Side-chain mutations in a minibinder against a Fusobacterium cyclophilin-like protein

The surface covered by the binder was a patch of β-strands and adjoining loops on a cyclophilin-like domain-containing protein from Fusobacterium. It was rich in tyrosines, with aliphatic and charged side chains among them. The binder, 67 residues long, lay against it mainly through two helices. All structures and outcomes described here were predicted by computation, and none was tested in the laboratory.

Target sequence: MNLEKMFRKIYIILFSSFHFICKAVDIEESNMRIIEVIIKNEHYKVELEDNKSADIFLERLPLKIKVKELNGNEKYGIISKKIPSDRSYSGNIEVGDLMLYGDDCIVLFYKRFYTPYSYTKLGRVVEKDRLQKNISEADHNLEIIFTK

Starting binder sequence: DEELSEEELERKEREYVRKRNREKKAIAKFGGDQEKLDAINAILQALNDEAEDDEDLDAIDAFLDAL

The predicted pose of the binder on its target:
């Protein structure tokens, strides 16, 4: 590739990036996807992540999952139909983080902690304080429902 | 749900729990060295992905204990 063609491509990339940034700012609020999770008859808003795994998760709603308790940190449940993972998140887990571990384990975290393991982030529960007050380590077997 | 037998479901649940317990053990042993911790967790993940039964999971736990 000669220098003239290279500079032309650079200009196109820079111009496209600027134009995309402006559009993203203009419509950021309208692109946020909100679904609902029902836990112990309480309805919570879940803000979905913008990734392919979350897209596939959204397509499968409504989804009822039997979840179990682990470590006073999380509820986890195995789904029968796998969701392709895009493992990229590790670090500080926040209350309400909704994750996919591997390609078949949905995890709802209700306590802050650090993890070196990689998850695919599907979304987050918006009402973190209400979630933490309602969900308990003593809830060993729950049925949770994700719906549009 | 209907496509997974109760035995398969319970095995997958045990696999997740054992993975999380290994994470806690690896942090306890190597938490002062993030590069080493990340490398160990990558190895543990690869071994777990290849595991077929509880004997394989026991071998992974023994491997971690030996480090």
């Amino acid at each position: 590739m000669n220098l003239e063609k290279m500079f032309r491509k650079i200009y196109i990339i820079l111009f496209s990036s600027f134009h995309f940034i402006c559009k993203a700012v203009d419509i950021e609020e309208s692109n946020m996807r909100i679904i609902e999770v029902i836990i112990k008859n309480e309805h919570y808003k879940v803000e979905l992540e913008d990734n392919k795994s979350a897209d596939i998760f959204l397509e499968r709603l409504p989804l009822k999952i039997k979840v179990k308790e682990l470590n006073g940190n999380e509820k986890y449940g195995i789904i029968s139909k796998k969701i392709p993972s895009d493992r990229s998140y590790s670090g500080n887990i926040e209350v309400g983080d909704l994750m996919l571990y591997g390609d078949d384990c949905i995890v709802l975290f209700y306590k802050r902690f650090y993890t070196p393991y990689s998850y695919t982030k599907l979304g987050r529960v918006v009402e973190k304080d209400r979630l933490q007050k309602n969900i308990s380590e003593a809830d060993h077997n729950l049925e949770i429902i994700f719906t549009k | 749900d209907e496509e997974l037998s109760e035995e398969e479901l319970e095995r997958k649940e045990r696999e997740y729990v054992r993975k999380r317990n290994r994470e806690k053990k690896a942090i306890a042993k190597f938490g002062g060295d993030q590069e080493k911790l990340d490398a160990i967790n990558a190895i543990l993940q690869a071994l777990n992905d290849e595991a077929e039964d509880d004997e394989d999971l026991d071998a992974i736990d023994a491997f971690l204990d030996a480090l």

At the start, the binder's first helix ran from target Ile78 across Tyr76, Leu70 and Tyr101 to the loop bearing Pro116 and Tyr117. Its second helix met the same loop. Each candidate was made from, and compared with, the best design up to that point, called the working design.

(1) Mutating aspartate 38 to leucine, in the second helix, made predicted binding much stronger. The aspartate had only grazed target Pro116, whereas leucine rested against both that proline and Tyr89. These rings probably favored a nonpolar neighbor over a carboxylate, which is costly to shield from water. Contacts also shifted elsewhere, with binder Gln45 settling against target Tyr117. This candidate became the working design.

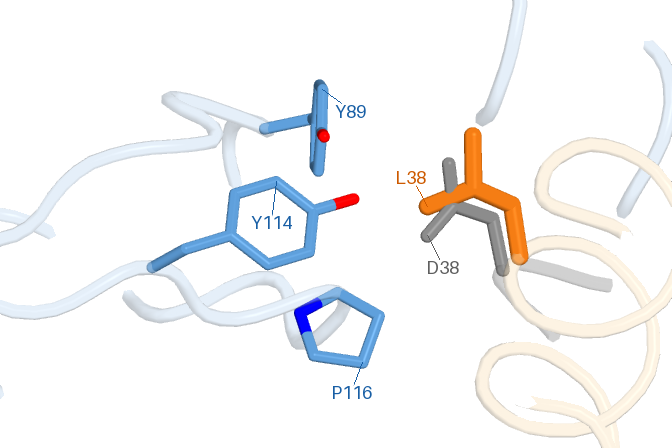
Aspartate 38 (gray, overlaid on the new pose) to leucine (orange), with target Tyr89, Tyr114 and Pro116 in blue. In every panel, a dashed line is a polar contact in that particular model; some don't hold up in repeat predictions, and the text doesn't count them.

(2) With arginine 20 changed to glutamine in the first helix, the candidate underperformed badly in silico. Arginine had lain against target Leu70 and Tyr101 and formed a salt bridge with Glu74. Glutamine kept only Leu70 and added a hydrogen bond to target Tyr119, while binder Glu23 switched its hydrogen bond from target Tyr101 to Thr115. These mixed changes did not single out a cause, and arginine was retained.

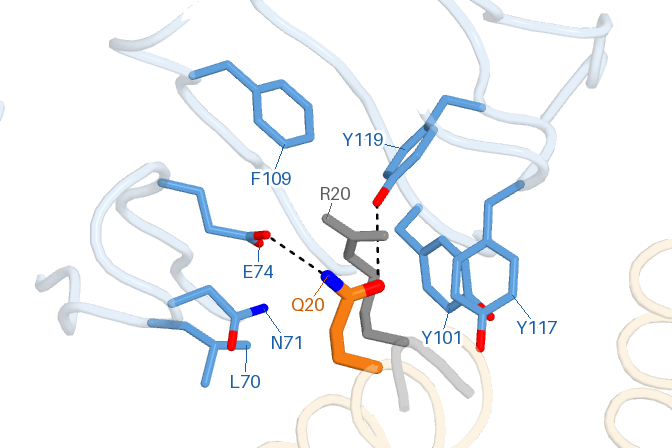
Arginine 20 to glutamine, with target Leu70, Glu74, Tyr101 and Tyr119.

(3) A candidate carrying glutamine 45 to tryptophan, in the second helix, was predicted to bind far worse. Glutamine had touched target Tyr117 and hydrogen-bonded to the backbone of Ser118. Tryptophan instead leaned on target Arg87 and Tyr101, and the salt bridge between binder Asp49 and that arginine disappeared. The bulky ring seemed to disrupt a polar arrangement suited to a slim amide. The mutation was dropped.

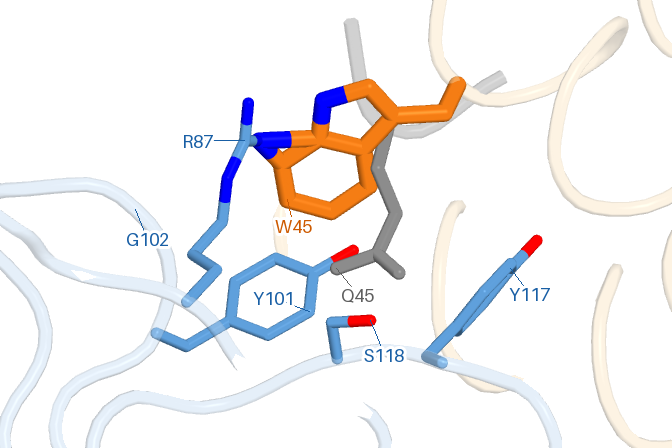
Glutamine 45 to tryptophan, with target Arg87, Tyr101, Tyr117 and Ser118.

(4) Changing asparagine 41 to alanine, also in the second helix, gave a candidate that outperformed the working design in silico. Both residues sat against target Pro116 and Tyr117, but only asparagine hydrogen-bonded to the tyrosine. An interface hydrogen bond must repay the bonds to water that it replaces, so a methyl group may have been the cheaper way to meet these rings. Ala41 was carried forward with Leu38.

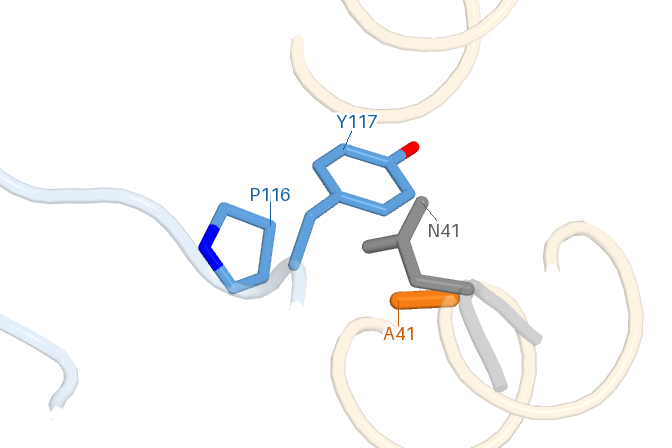
Asparagine 41 to alanine, beside target Pro116 and Tyr117.

(5) Mutating arginine 20 to alanine left predicted binding about the same. The side chain gave up its salt bridge to target Glu74, its hydrogen bond to Tyr119 and its contact with Tyr101, and now only brushed Leu70 and Asn71. The salt bridge therefore appeared dispensable in this design. The contacts did not explain why glutamine had been so costly earlier. The working design kept Arg20.

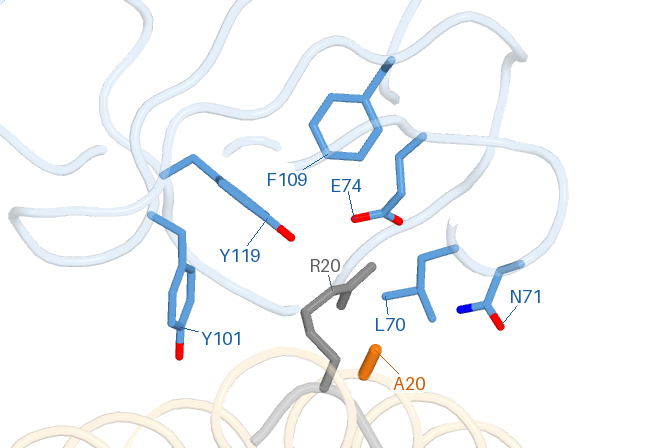
Arginine 20 to alanine, with target Leu70, Asn71, Glu74, Tyr101 and Tyr119.

(6) The candidate with glutamate 13 changed to valine, in the first helix, roughly matched the working design in silico. Valine preserved the packing against target Lys68 and Tyr76 but could not form glutamate's salt bridge to the lysine. That ion pair probably contributed little, as is common where water competes for both charges. The mutation was not adopted.

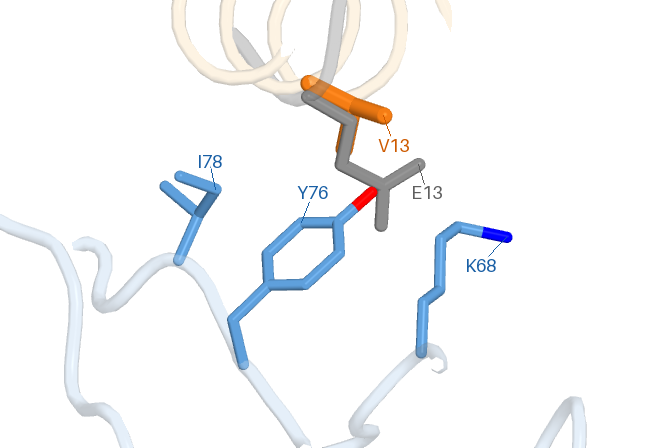
Glutamate 13 to valine, with target Lys68, Tyr76 and Ile78.

(7) Leucine 38 to methionine made no appreciable difference to predicted binding. Leucine had touched target Tyr89 and Pro116, while the more flexible methionine engaged only the proline. Nonpolar character seemed to matter more here than reaching both rings. Leucine stayed.

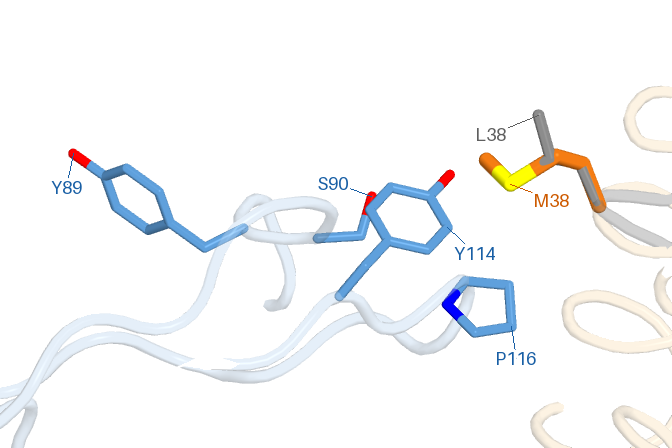
Leucine 38 to methionine, with target Tyr89, Ser90, Tyr114 and Pro116.

(8) When lysine 19 was mutated to serine in the first helix, the candidate was predicted to bind better. Lysine had simply rested on target Tyr101. Serine kept that contact, hydrogen-bonded to both Tyr101 and Tyr117, and made a backbone hydrogen bond with Tyr117 as well. Nearby, binder Glu23 moved its hydrogen bond from target Tyr101 to Thr115. A short hydroxyl side chain plausibly suited the two tyrosines better than a long charged one. Ser19 joined the working design.

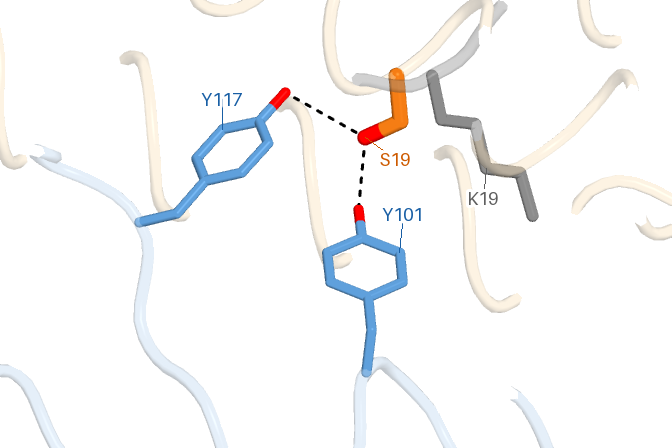
Lysine 19 to serine, with the old binder overlaid on the new pose beside target Tyr101 and Tyr117.

(9) Tyrosine 16 to glutamate, in the first helix, made predicted binding much weaker. The tyrosine had nestled among target Leu70, Glu74, Tyr76, Tyr101, Cys105 and Val107, with a hydrogen bond to Glu74. Glutamate still touched Tyr76, Tyr101 and Cys105, but lost the hydrogen bond and brought a negative charge close to Glu74. Reduced packing and charge repulsion probably both contributed. The candidate was set aside.

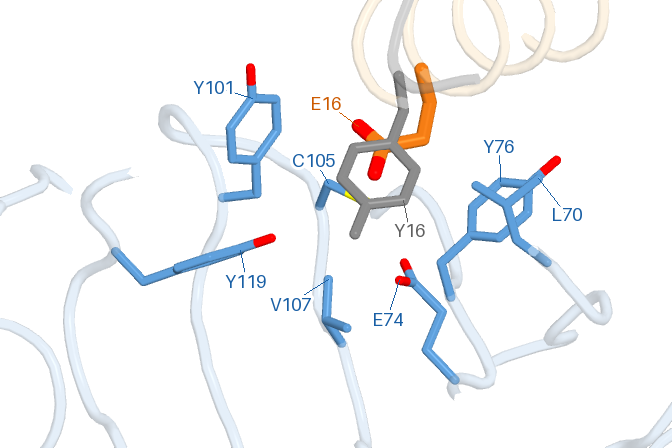
Tyrosine 16 to glutamate, among target Leu70, Glu74, Tyr76, Tyr101, Cys105 and Val107.

(10) Shortening glutamate 2 to aspartate, in the binder's N-terminal loop, left predicted binding essentially unchanged. Glutamate had just reached target Ser80, and aspartate had no persistent partner, so there was apparently little to lose. Glu2 remained.

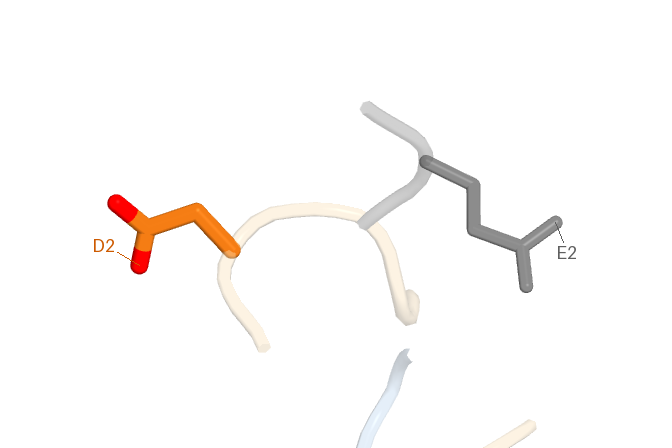
Glutamate 2 to aspartate, with the old binder overlaid on the new pose and no target residue near enough to be drawn.

(11) A candidate with arginine 20 mutated to lysine performed on a par with the working design in silico. Lysine preserved the contact with target Leu70 and the salt bridge to Glu74, exchanged Phe113 for Tyr117 as a packing partner, and hydrogen-bonded to Tyr119. The two sets of contacts appeared to be of similar worth, and the mutation was not carried forward.

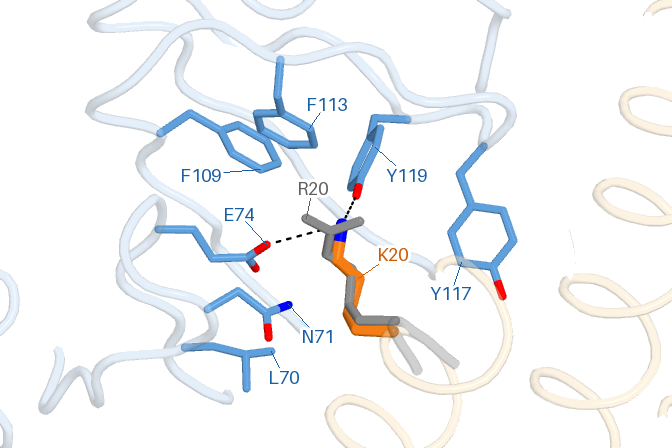
Arginine 20 to lysine, with target Leu70, Glu74, Phe113, Tyr117 and Tyr119.

(12) After glutamate 23 was changed to methionine in the first helix, predicted binding was weaker. Both side chains lay along target Pro116 and Tyr117, but methionine merely touched Thr115, to which glutamate had hydrogen-bonded. This suggested that the threonine favored a good hydrogen-bond acceptor over extra nonpolar surface. Glutamate was kept.

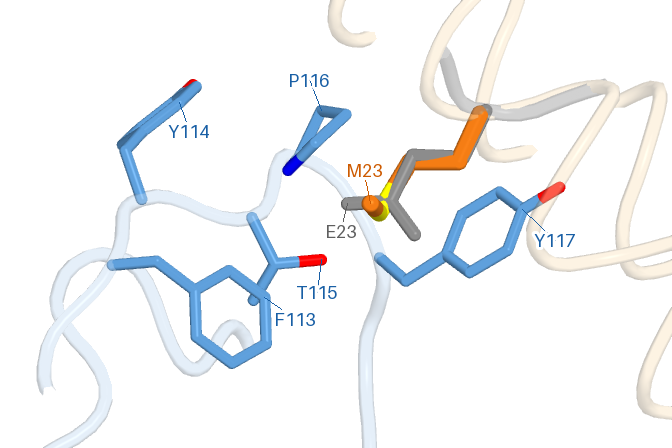
Glutamate 23 to methionine, beside the target loop from Phe113 to Tyr117.

(13) Glutamate 50 to aspartate, in the second helix, was neutral in silico. Neither residue made lasting contact with the target, and the charge was conserved, which presumably left the interface indifferent. The working design stood.

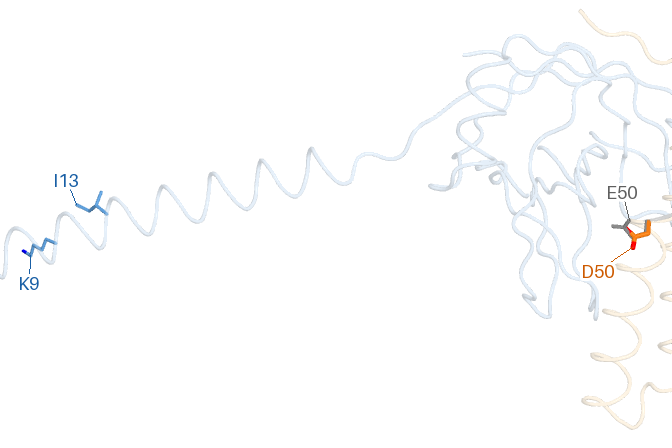
Glutamate 50 to aspartate, with the target's Lys9 and Ile13.

(14) With alanine 46 mutated to glutamate in the second helix, the candidate was predicted to bind about as well as before. Either side chain only skimmed target Arg87. Although glutamate offered the opposite charge, no salt bridge formed, so proximity alone seemed insufficient. Alanine was retained.

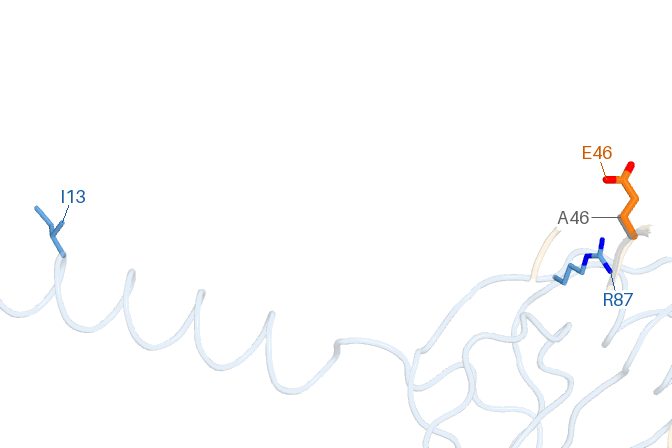
Alanine 46 to glutamate, with the target's Ile13 and Arg87.

(15) Mutating leucine 38 to isoleucine kept predicted binding level. The β-branched isomer held on to target Tyr89 but no longer pressed against Pro116, the reverse of methionine's behavior. The similar results for all three supported a general preference for a nonpolar side chain of about this size. Leu38 again stayed.

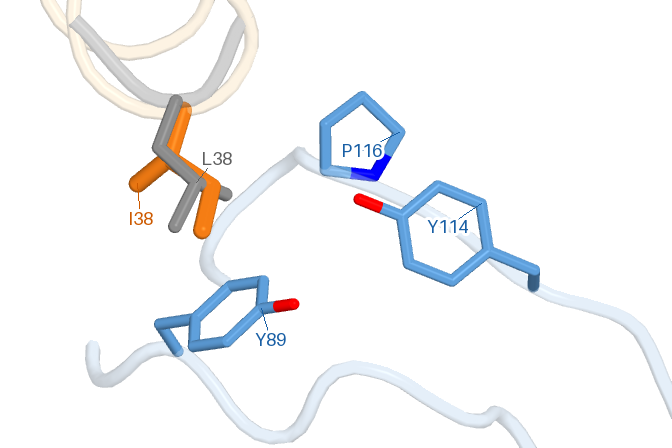
Leucine 38 to isoleucine, with target Tyr89, Tyr114 and Pro116.

(16) Arginine 20 to glutamine, now in a design containing Ala41 and Ser19, had little effect on predicted binding. Glutamine lost the salt bridge to target Glu74 and the contact with Phe113, but lay against Leu70 and Tyr117 and hydrogen-bonded to Tyr119. The same mutation had underperformed badly in candidate 2, so its effect apparently depended on the surrounding sequence. The salt bridge was lost both times and could not explain the difference. Arg20 remained.

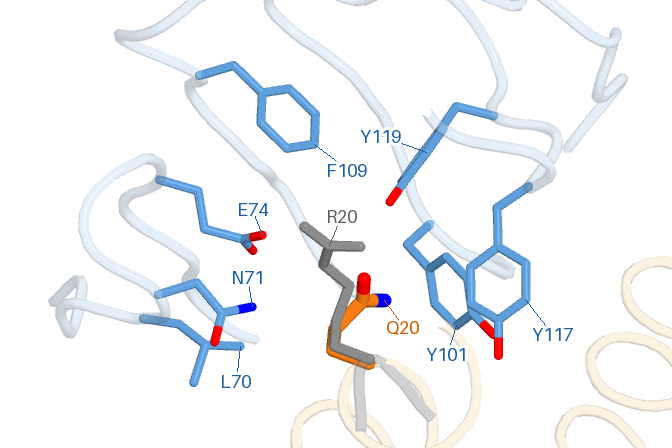
Arginine 20 to glutamine, with target Leu70, Glu74, Tyr117 and Tyr119.

(17) The candidate bearing tyrosine 16 to proline underperformed in silico. Of the tyrosine's partners, proline reached only target Tyr101 and Cys105, and the salt bridge from binder Lys12 to target Asp104 also vanished. Lost packing was again a likely cause, perhaps compounded by proline's tendency to distort helices. The penalty was smaller than with glutamate, possibly because proline brought no charge toward target Glu74. Tyrosine was kept.

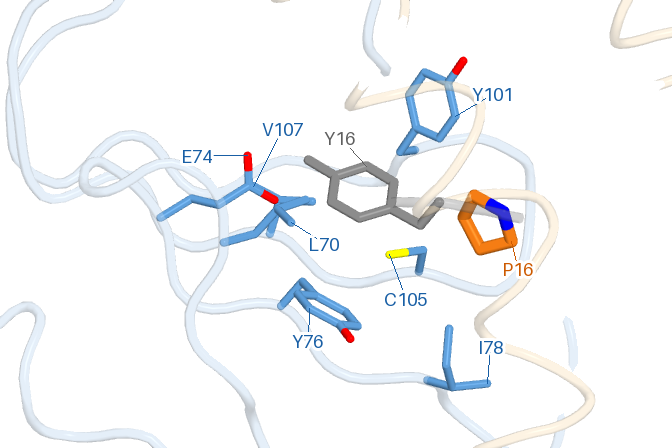
Tyrosine 16 to proline, with target Leu70, Glu74, Tyr76, Tyr101 and Cys105.

The best design overall was candidate 8, which combined aspartate 38 to leucine, asparagine 41 to alanine and lysine 19 to serine. It was predicted to bind far better than the starting design, and its interface was modelled with confidence.

Final binder sequence: DEELSEEELERKEREYVRSRNREKKAIAKFGGDQEKLLAIAAILQALNDEAEDDEDLDAIDAFLDAL

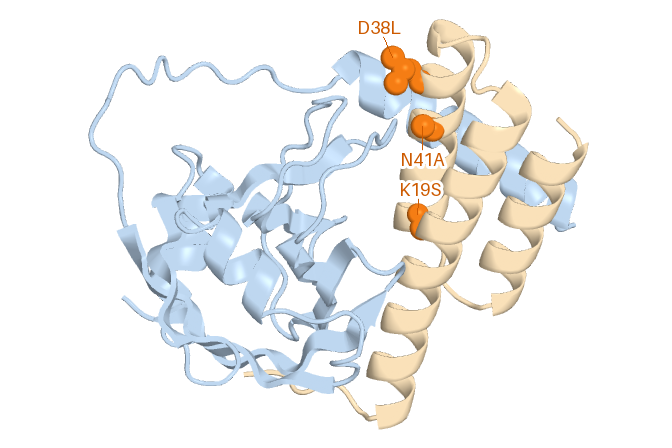
The final complex, with the target in pale blue, the binder in pale orange and the side chains that differ from the start as orange spheres.

On the binder's first helix, the predictions favored tyrosine at position 16 to cover the target's strands and hydrogen-bond to Glu74, a small hydroxyl side chain at 19 to meet target Tyr101 and Tyr117, and an acceptor such as glutamate at 23 for target Thr115. On the second helix, they favored a medium-sized nonpolar residue at 38 beside target Tyr89 and Pro116, alanine at 41 against Pro116 and Tyr117, and glutamine at 45 reaching the backbone of target Ser118.

Binder positions 2, 13, 46 and 50 tolerated the mutations tried. Position 20 accepted several side chains in later designs, although arginine was the safer choice given glutamine's early result. The predictions argued against a negative charge at 16 or 38, proline at 16, methionine at 23 and the bulk of tryptophan at 45.